The binder covers an exposed strand edge on a YbgC/FadM family acyl-CoA thioesterase from Chitinophagaceae, together with a neighboring patch of loop and helix lined with tyrosines. It is a 63-residue minibinder whose second strand pairs with that edge while its two helices rest on the surface alongside.

Target sequence: MYTHSTQIRIHYALTDQMGVVYYGNYAQFFEIARTEAIRQLGFTYKELEAMGVMMPVSDMHIHYRKPIRYDELITVSVTVKEWPIGKKITFHGEIHNEAGERCTMSDITLYFVDAKTMRPIQMPDALVTVLQPFFENAD

Starting binder: GMSPLEKLKKVLEKIDKEHPELAEVEIEYDPEELTIRFIVKFKSHEGYKRFLKLTFEGLKALN

Folding the sequences together gives this model.
Amino acid sequence: MYTHSTQIRIHYALTDQMGVVYYGNYAQFFEIARTEAIRQLGFTYKELEAMGVMMPVSDMHIHYRKPIRYDELITVSVTVKEWPIGKKITFHGEIHNEAGERCTMSDITLYFVDAKTMRPIQMPDALVTVLQPFFENAD
Amino acid sequence: GMSPLEKLKKVLEKIDKEHPELAEVEIEYDPEELTIRFIVKFKSHEGYKRFLKLTFEGLKALN
């Protein structure tokens, strides 16, 4: 499996008047994390778009357990647990606070699409090449 | 007042009612565990972007 973690400092602009993160920001936290996960494989989303590929979100499952507050340093982790099947990829996300408590979990699925037609396509060969080693030795 | 989870539930229910063209929304609230789970299937990339914007704006307006 492939996992990447990104840290985010919670600034006041992300919180309500009581210092609690607006729940609408969590989708953006997971987007930041999966963008960086793909960057660590050697690709930016901008480079994928230049290759004619876009990755729109199709499904979002989010489970909230604990609020996150102003000035916390959160760790946002995304994992591709199983080799992507068909024309989509699923990132399993977790957010941990500084105490190590799991505050949020997610399953977010994206399609690979042709940027001109917006029709689903297979994962680009360049991305297959860099991702596949994390799944070839499942012992 | 209204808890952060109750605010989110209210906003998502309003979007689901008023903007069914953007997404299909399912909300599961567990008052005993004080958790909320939502499942959203977006009907388009524009639907995803607008859904997130409406969610953020709705939560901010209740604050």

All structures and outcomes here are computed, so stronger or weaker binding describes the quality of a predicted interface, untested by experiment. Each step makes changes to the template, meaning the best binder so far, which at first is the starting one.

Step 1 is Y48F, in the binder's second helix, where Tyr48 rests against target Val57. Predicted binding is weaker, and the template keeps its tyrosine. The variant cannot be placed reliably on the target. Since only a hydroxyl is removed, that group probably matters, perhaps by reaching the target's nearby Glu31 and Arg34.

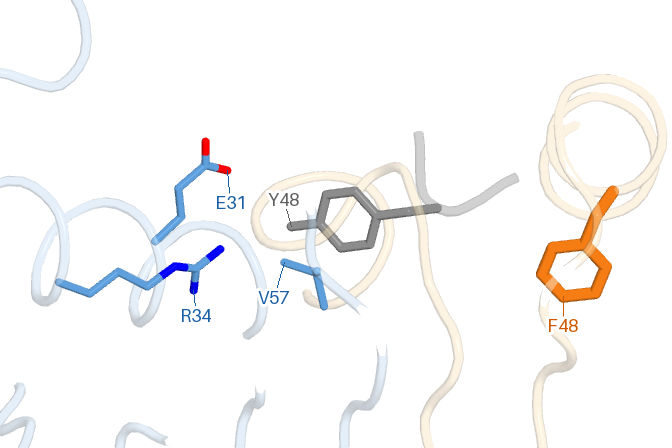
Y48F overlaid on the template's pose, with the old side chain gray, the new one orange and target Glu31, Arg34 and Val57 blue. The close-ups each come from a single predicted structure, whose polar contacts are dashed; only those that persist from model to model count as bonds in the text.

Step 2 combines F42M and K60Y. Binder Phe42 touches target Val57, Ser58 and Met60 and shares a backbone hydrogen bond with Ser58; binder Lys60 lies against target Tyr22. Predicted binding is about the same, so neither change is kept. Met42 retains the backbone bond but loses target Met60, which binder Val40 and Tyr48 now touch, possibly compensating. Tyr60 still meets target Tyr22.

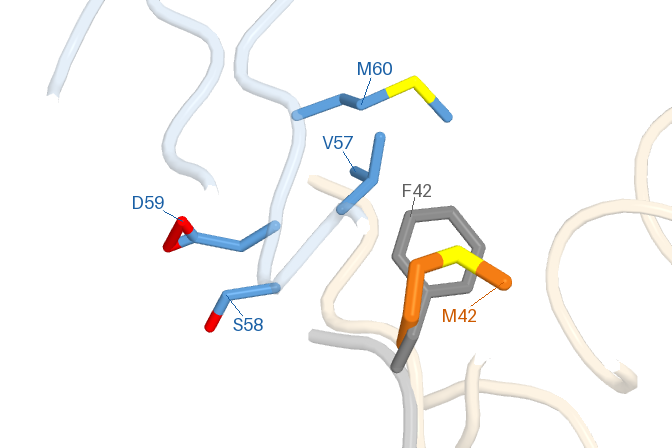
F42M beside target Val57, Ser58, Asp59 and Met60.

Step 3, K41L, replaces a strand lysine that lies against target Asp59. The result is weaker predicted binding, and Lys41 stays. No dependable model of the complex emerges, but losing a positive charge beside the aspartate is a plausible cause.

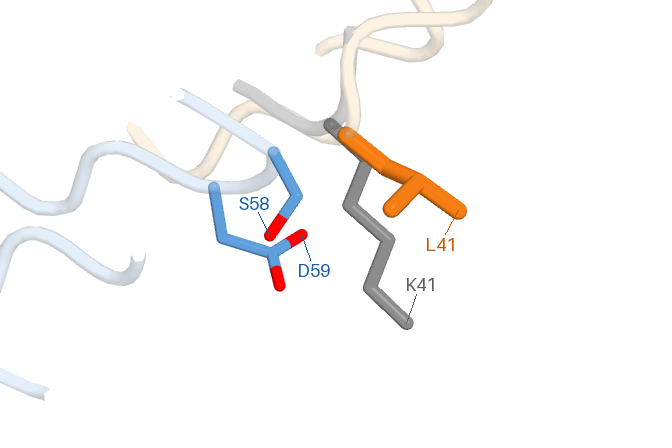
K41L overlaid on the template's pose, near target Ser58 and Asp59.

Step 4 makes V11A and R37S. Val11, in the binder's first helix, has no lasting target contact, while binder Arg37 leans on target His63. Predicted binding holds level and the template stands. Ala11 likewise makes no lasting contact. Ser37 touches and hydrogen-bonds to target His63, suggesting that a short polar side chain can serve here.

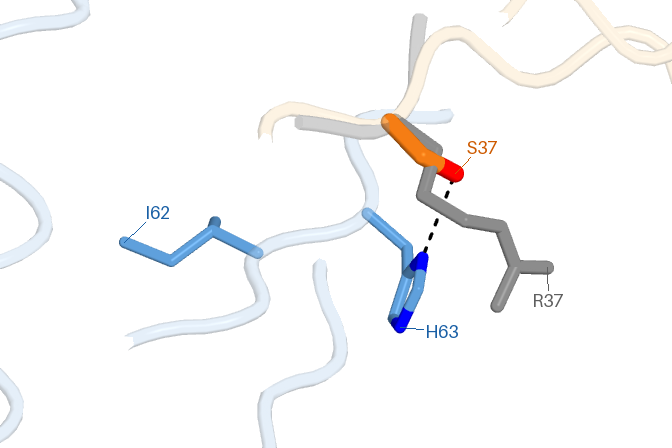
R37S with target Ile62 and His63.

Step 5 brings V40H and F42W to the binder's strand. Val40 pairs through its backbone with target Met60, and Phe42 sits against target Val57, Ser58 and Met60. Predicted binding weakens, and both are dropped. The variant has no trustworthy placement; the larger rings may crowd the paired strands, though neither can be blamed alone.

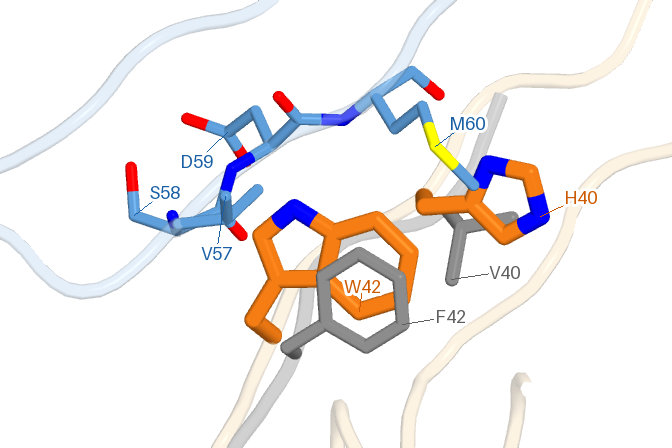
V40H and F42W overlaid on the template's pose, along target Val57 to Met60.

Step 6 couples V40M with H45Y. Binder Val40 bonds to the backbone of target Met60, and His45, in the binder's second helix, touches target Pro56. This pair gives weaker predicted binding and is left behind. Both side chains grow, but with the binder's position uncertain, there are no contacts to explain the loss.

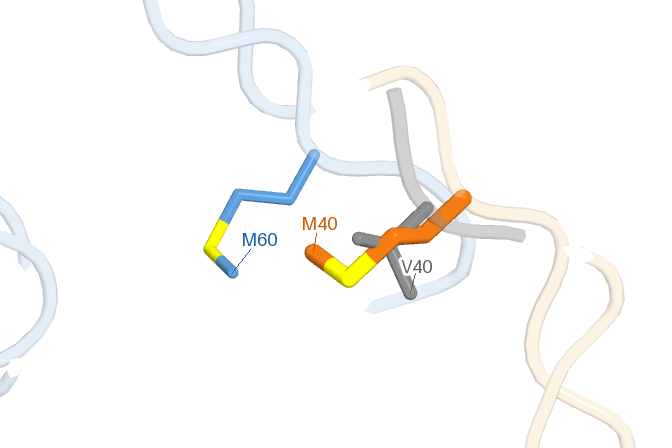
V40M overlaid on the template's pose, next to target Met60.

Step 7 tries I36V and I39Q. Binder Ile36 contacts target Tyr64 and pairs with its backbone, while binder Ile39 rests on target His61. Binding is predicted to be weaker, so both isoleucines remain. The complex is not modelled with confidence. Each change removes nonpolar surface from the strand, which could be the cost.

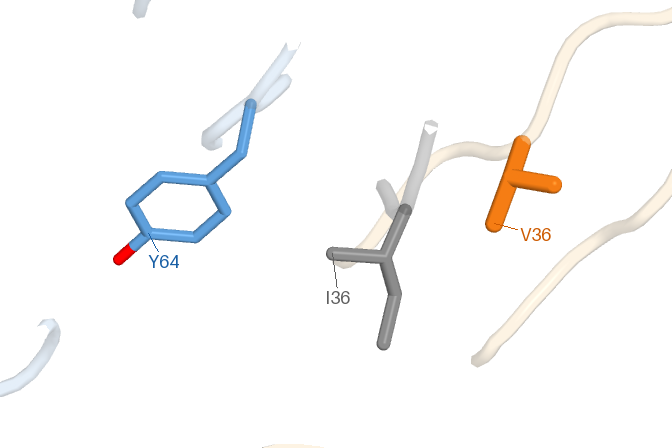
I36V overlaid on the template's pose, beside target Tyr64.

Step 8 joins R37K, at the binder's contact with target His63, to F42G, at its contact with target Val57, Ser58 and Met60. Predicted binding comes out weaker, and the template is unchanged. No reliable arrangement is found. Glycine removes the whole ring and loosens the backbone, making it the likelier cause, although it is not tested alone.

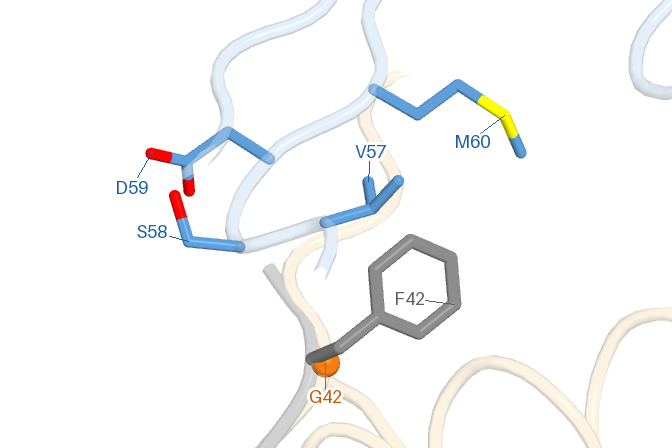
F42G overlaid on the template's pose, along target Val57 to Met60.

Step 9 makes R37Y and F38E. Binder Arg37 touches target His63; binder Phe38 lies against target Tyr64 and pairs with the backbone of target Ile62. Predicted binding is far stronger, and this variant becomes the template. Tyr37 spreads over target His61, Ile62 and His63, hydrogen-bonding to His61. Glu38 keeps the phenylalanine's contacts and adds a hydrogen bond to target Tyr64, whose hydroxyl is a natural partner for a carboxylate. Either change, or both, could account for the gain.

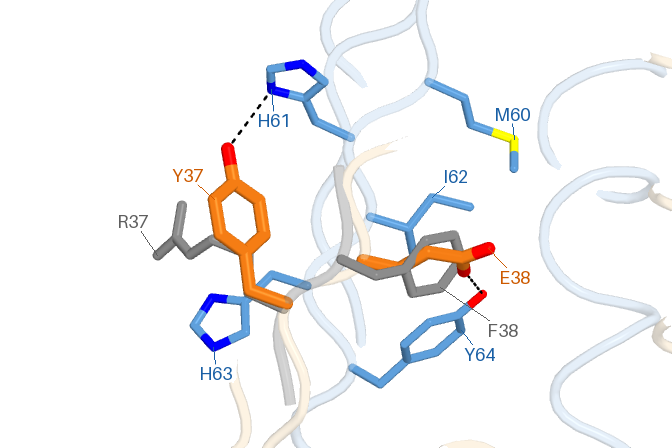
R37Y and F38E along the target strand from Met60 to Tyr64.

Step 10 pairs T35R with Y37L. Binder Thr35 touches target Arg65, and Tyr37 spans target His61 to His63. There is little difference in predicted binding, and neither is adopted. Arg35 still touches target Arg65, bringing like charges close, while Leu37 reaches only target His63. The tyrosine's wider contacts therefore seem dispensable.

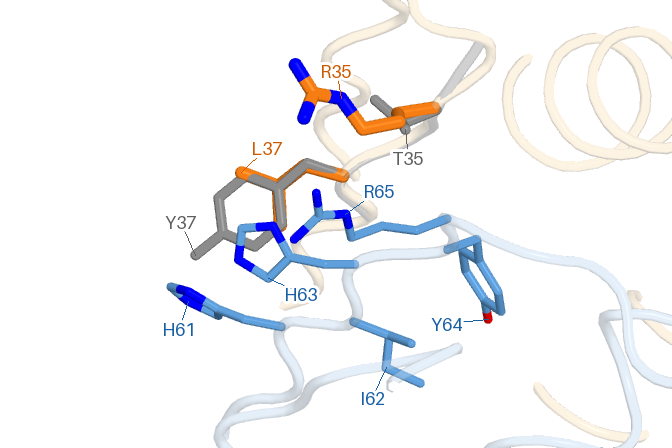
T35R and Y37L opposite target His61 to Arg65.

Step 11 is I36M alone, where the binder's isoleucine touches target Tyr64 and bonds to its backbone. Predicted binding grows stronger, and Met36 enters the template. It preserves both interactions, and binder Leu5 regains a contact with target Tyr64 that it had at the start. The flexible, unbranched side chain may let the first helix settle better around that ring.

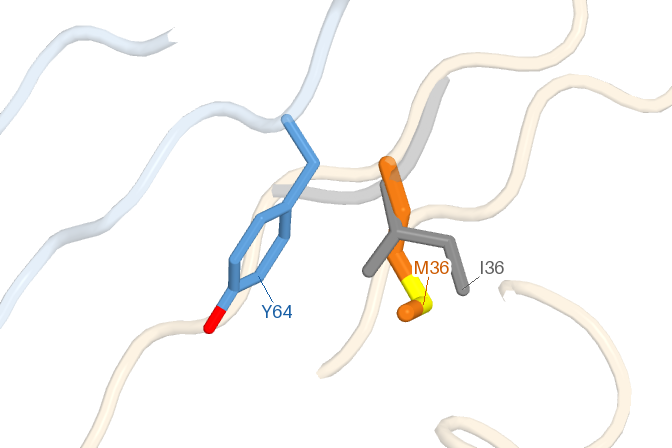
I36M against target Tyr64.

Step 12 introduces L5Y and N63Y. Binder Leu5 lies against target Tyr23 and Tyr64. The binder's terminal Asn63 touches target Asp16, Gln17 and Tyr22, hydrogen-bonding to Tyr22 and the Gln17 backbone. Weaker predicted binding rules the pair out. Tyr5 makes no lasting contact, and Tyr63 keeps its neighbors without the hydrogen bonds. Other contacts shift both ways, with binder Leu59 leaving target Tyr22 and binder Met36 reaching target Tyr23. One or both rings may be too bulky.

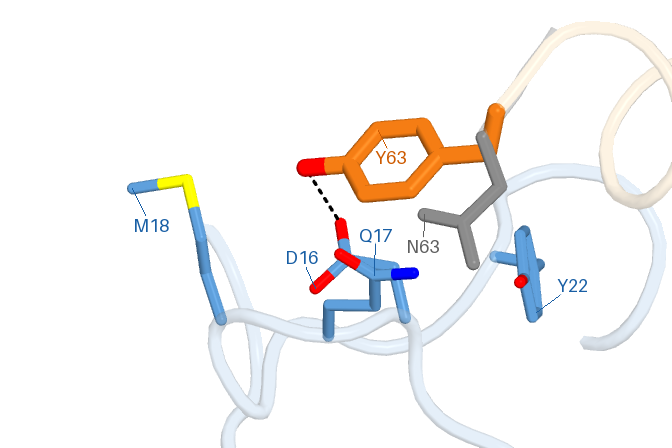
N63Y among target Asp16, Gln17, Met18 and Tyr22.

Step 13 changes both binder helices with L8W and F56L. Leu8 touches target Tyr23 and Tyr64, and Phe56 touches target Tyr22 and Asn25. Predicted binding is essentially unchanged, as is the template. Trp8 adds contact with target Gly24 and a hydrogen bond to target Tyr64, while Leu56 keeps only target Tyr22 and binder Pro4 leaves target Tyr23. Gains and losses may cancel.

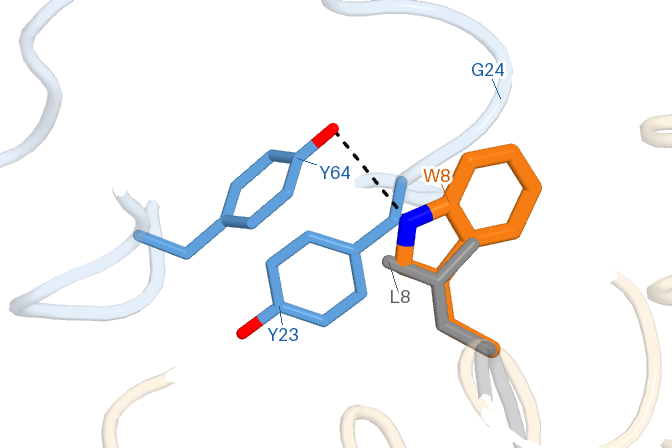
L8W with target Tyr23, Gly24 and Tyr64.

Step 14, L52N, puts a polar side chain where the binder's leucine meets target Ala27. Predicted binding stays much the same, and Leu52 is retained. Asn52 only grazes target Gly24, Ala27 and Met60, so close nonpolar contact here appears to contribute little.

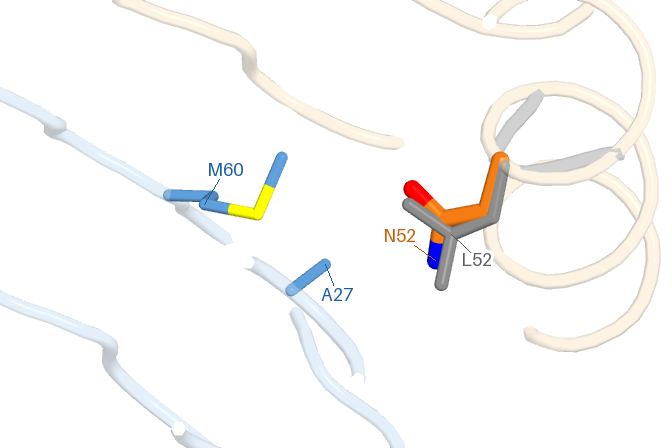
L52N near target Ala27 and Met60.

Step 15 reverses a charge with E38K. Binder Glu38 pairs with the backbone of target Ile62, and touches and hydrogen-bonds to target Tyr64. Predicted binding is far weaker, so the glutamate stays. Lys38 makes the same bonds and also touches target Ile62, so local contacts do not explain the drop. Elsewhere, binder Tyr48 and Tyr37 lose hydrogen bonds to target Glu31 and His63 respectively, and binder Asn63 leaves target Asp16. The lysine's charge or length may unsettle the wider interface.

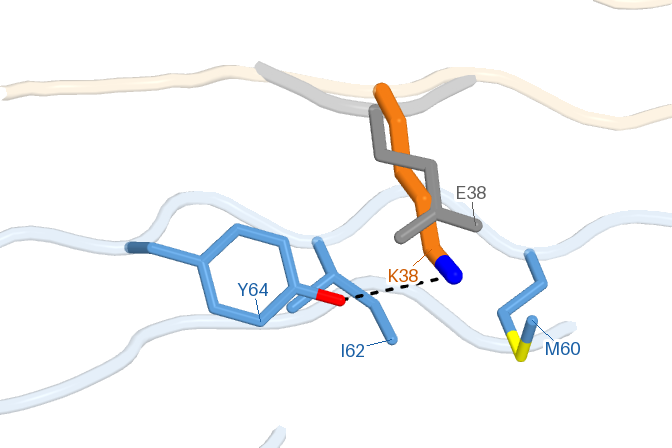
E38K beside target Met60, Ile62 and Tyr64.

Step 16 is L34Y, at a binder leucine that only brushes target Tyr64 and Arg65. Predicted binding shows no real change, and the template keeps Leu34. The tyrosine brushes the same residues, as might be expected at the rim of the interface.

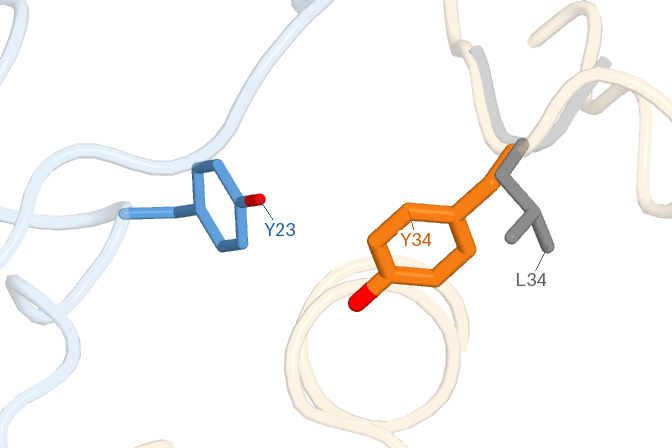
L34Y shown with target Tyr23.

Step 17 combines I39T and N63Q. Binder Ile39 rests on target His61, while Asn63 touches target Asp16 and hydrogen-bonds to target Gln17 and Tyr22. The variant is comparable in predicted binding and is not carried forward. Thr39 adds a hydrogen bond to target His61; Gln63 keeps the bond to target Tyr22 but loses the one to Gln17. These may be offsetting trades.

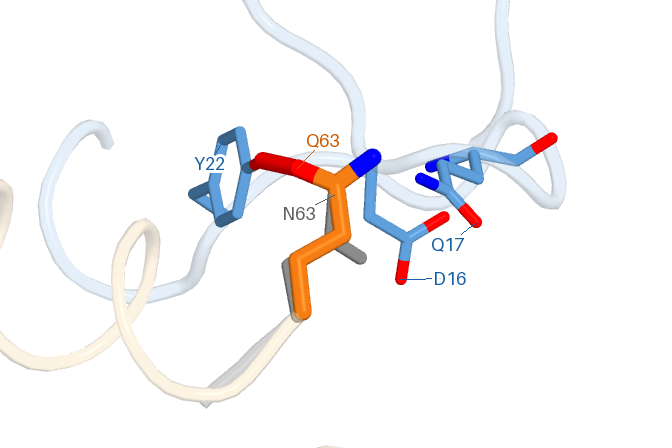
N63Q with target Asp16, Gln17 and Tyr22.

Step 18 makes F42I and Y48F. In this template, binder Phe42 touches target Val57 and Met60 and pairs with the Ser58 backbone, and binder Tyr48 touches target Val57 and hydrogen-bonds to target Glu31 and Arg34. Far weaker predicted binding follows, and both changes are discarded. The variant has no credible placement. Phenylalanine cannot make the tyrosine's hydrogen bonds, which fits step 1, and the branched isoleucine may add to the loss.

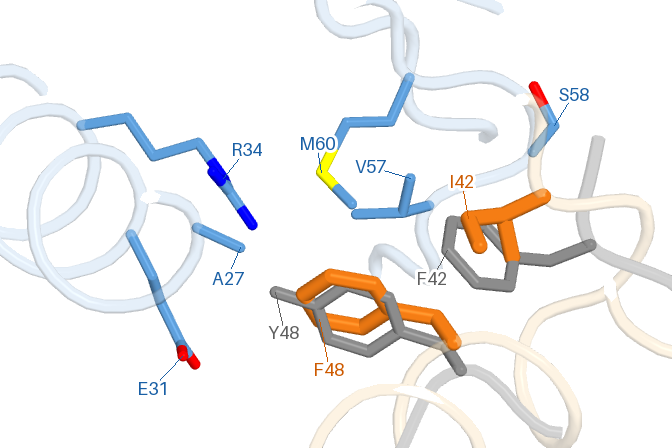
F42I and Y48F overlaid on the template's pose, near target Glu31, Arg34, Val57 and Met60.

Step 19 pairs Y37S with F56L. Binder Tyr37 by now touches and hydrogen-bonds to target His63, and Phe56 lies against target Tyr22 and Asn25. Predicted binding is stronger, and both changes join the template. Ser37 hydrogen-bonds to target His61 and His63, while Leu56 meets target Tyr22 and Gly24. Binder Pro4 and Met36 stop packing against target Val20 and Tyr64 respectively. Bridging the histidines may help, but Ser37 and Leu56 each appeared earlier in variants with no gain, so the benefit may depend on their combination or surroundings.

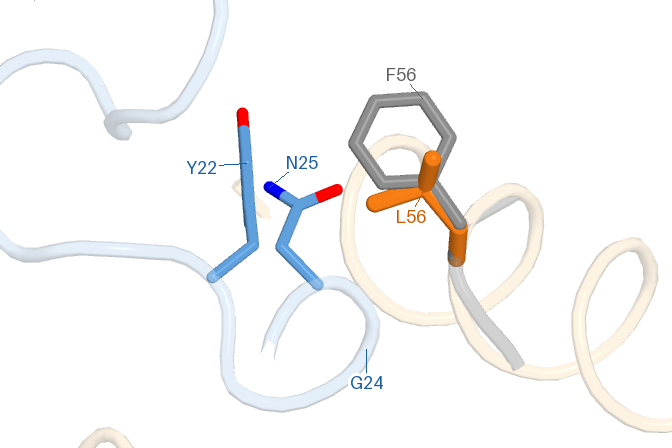
F56L beside target Tyr22, Gly24 and Asn25.

This last template is the best overall. It differs from the start by I36M, R37S, F38E and F56L, and its predicted binding is far stronger, with a confidently modelled interface.

Final binder: GMSPLEKLKKVLEKIDKEHPELAEVEIEYDPEELTMSEIVKFKSHEGYKRFLKLTLEGLKALN

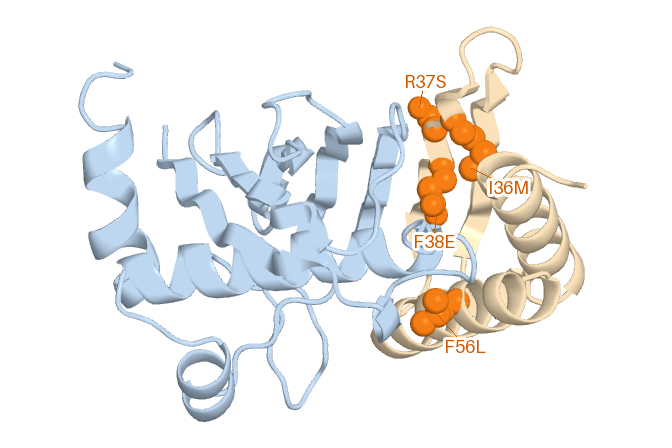
The final complex, with the target pale blue, the binder pale orange and side chains that differ from the start as orange spheres.

For this target, the predictions favor a strand whose backbone at binder positions 36, 38, 40 and 42 pairs with target Tyr64, Ile62, Met60 and Ser58. Along it they favor methionine at 36, glutamate at 38 beside target Tyr64, lysine at 41 near target Asp59, and phenylalanine at 42, where methionine also seems tolerated. Binder position 37 accepts varied side chains, with serine bridging the target's histidines in the best design.

Beyond the strand, they favor binder Tyr48 with its hydroxyl toward target Glu31 and Arg34, binder leucines at 5, 8, 56 and 59 against the target's tyrosines, and an amide at binder position 63 that bonds to target Tyr22. Binder positions 34 and 52 look forgiving. The clearest things to avoid are lysine at 38, leucine at 41 and phenylalanine at 48. Larger residues at 40, glycine, isoleucine or tryptophan at 42, and tyrosines at 5 and 63 also accompany weaker predicted binding, though only as parts of paired changes.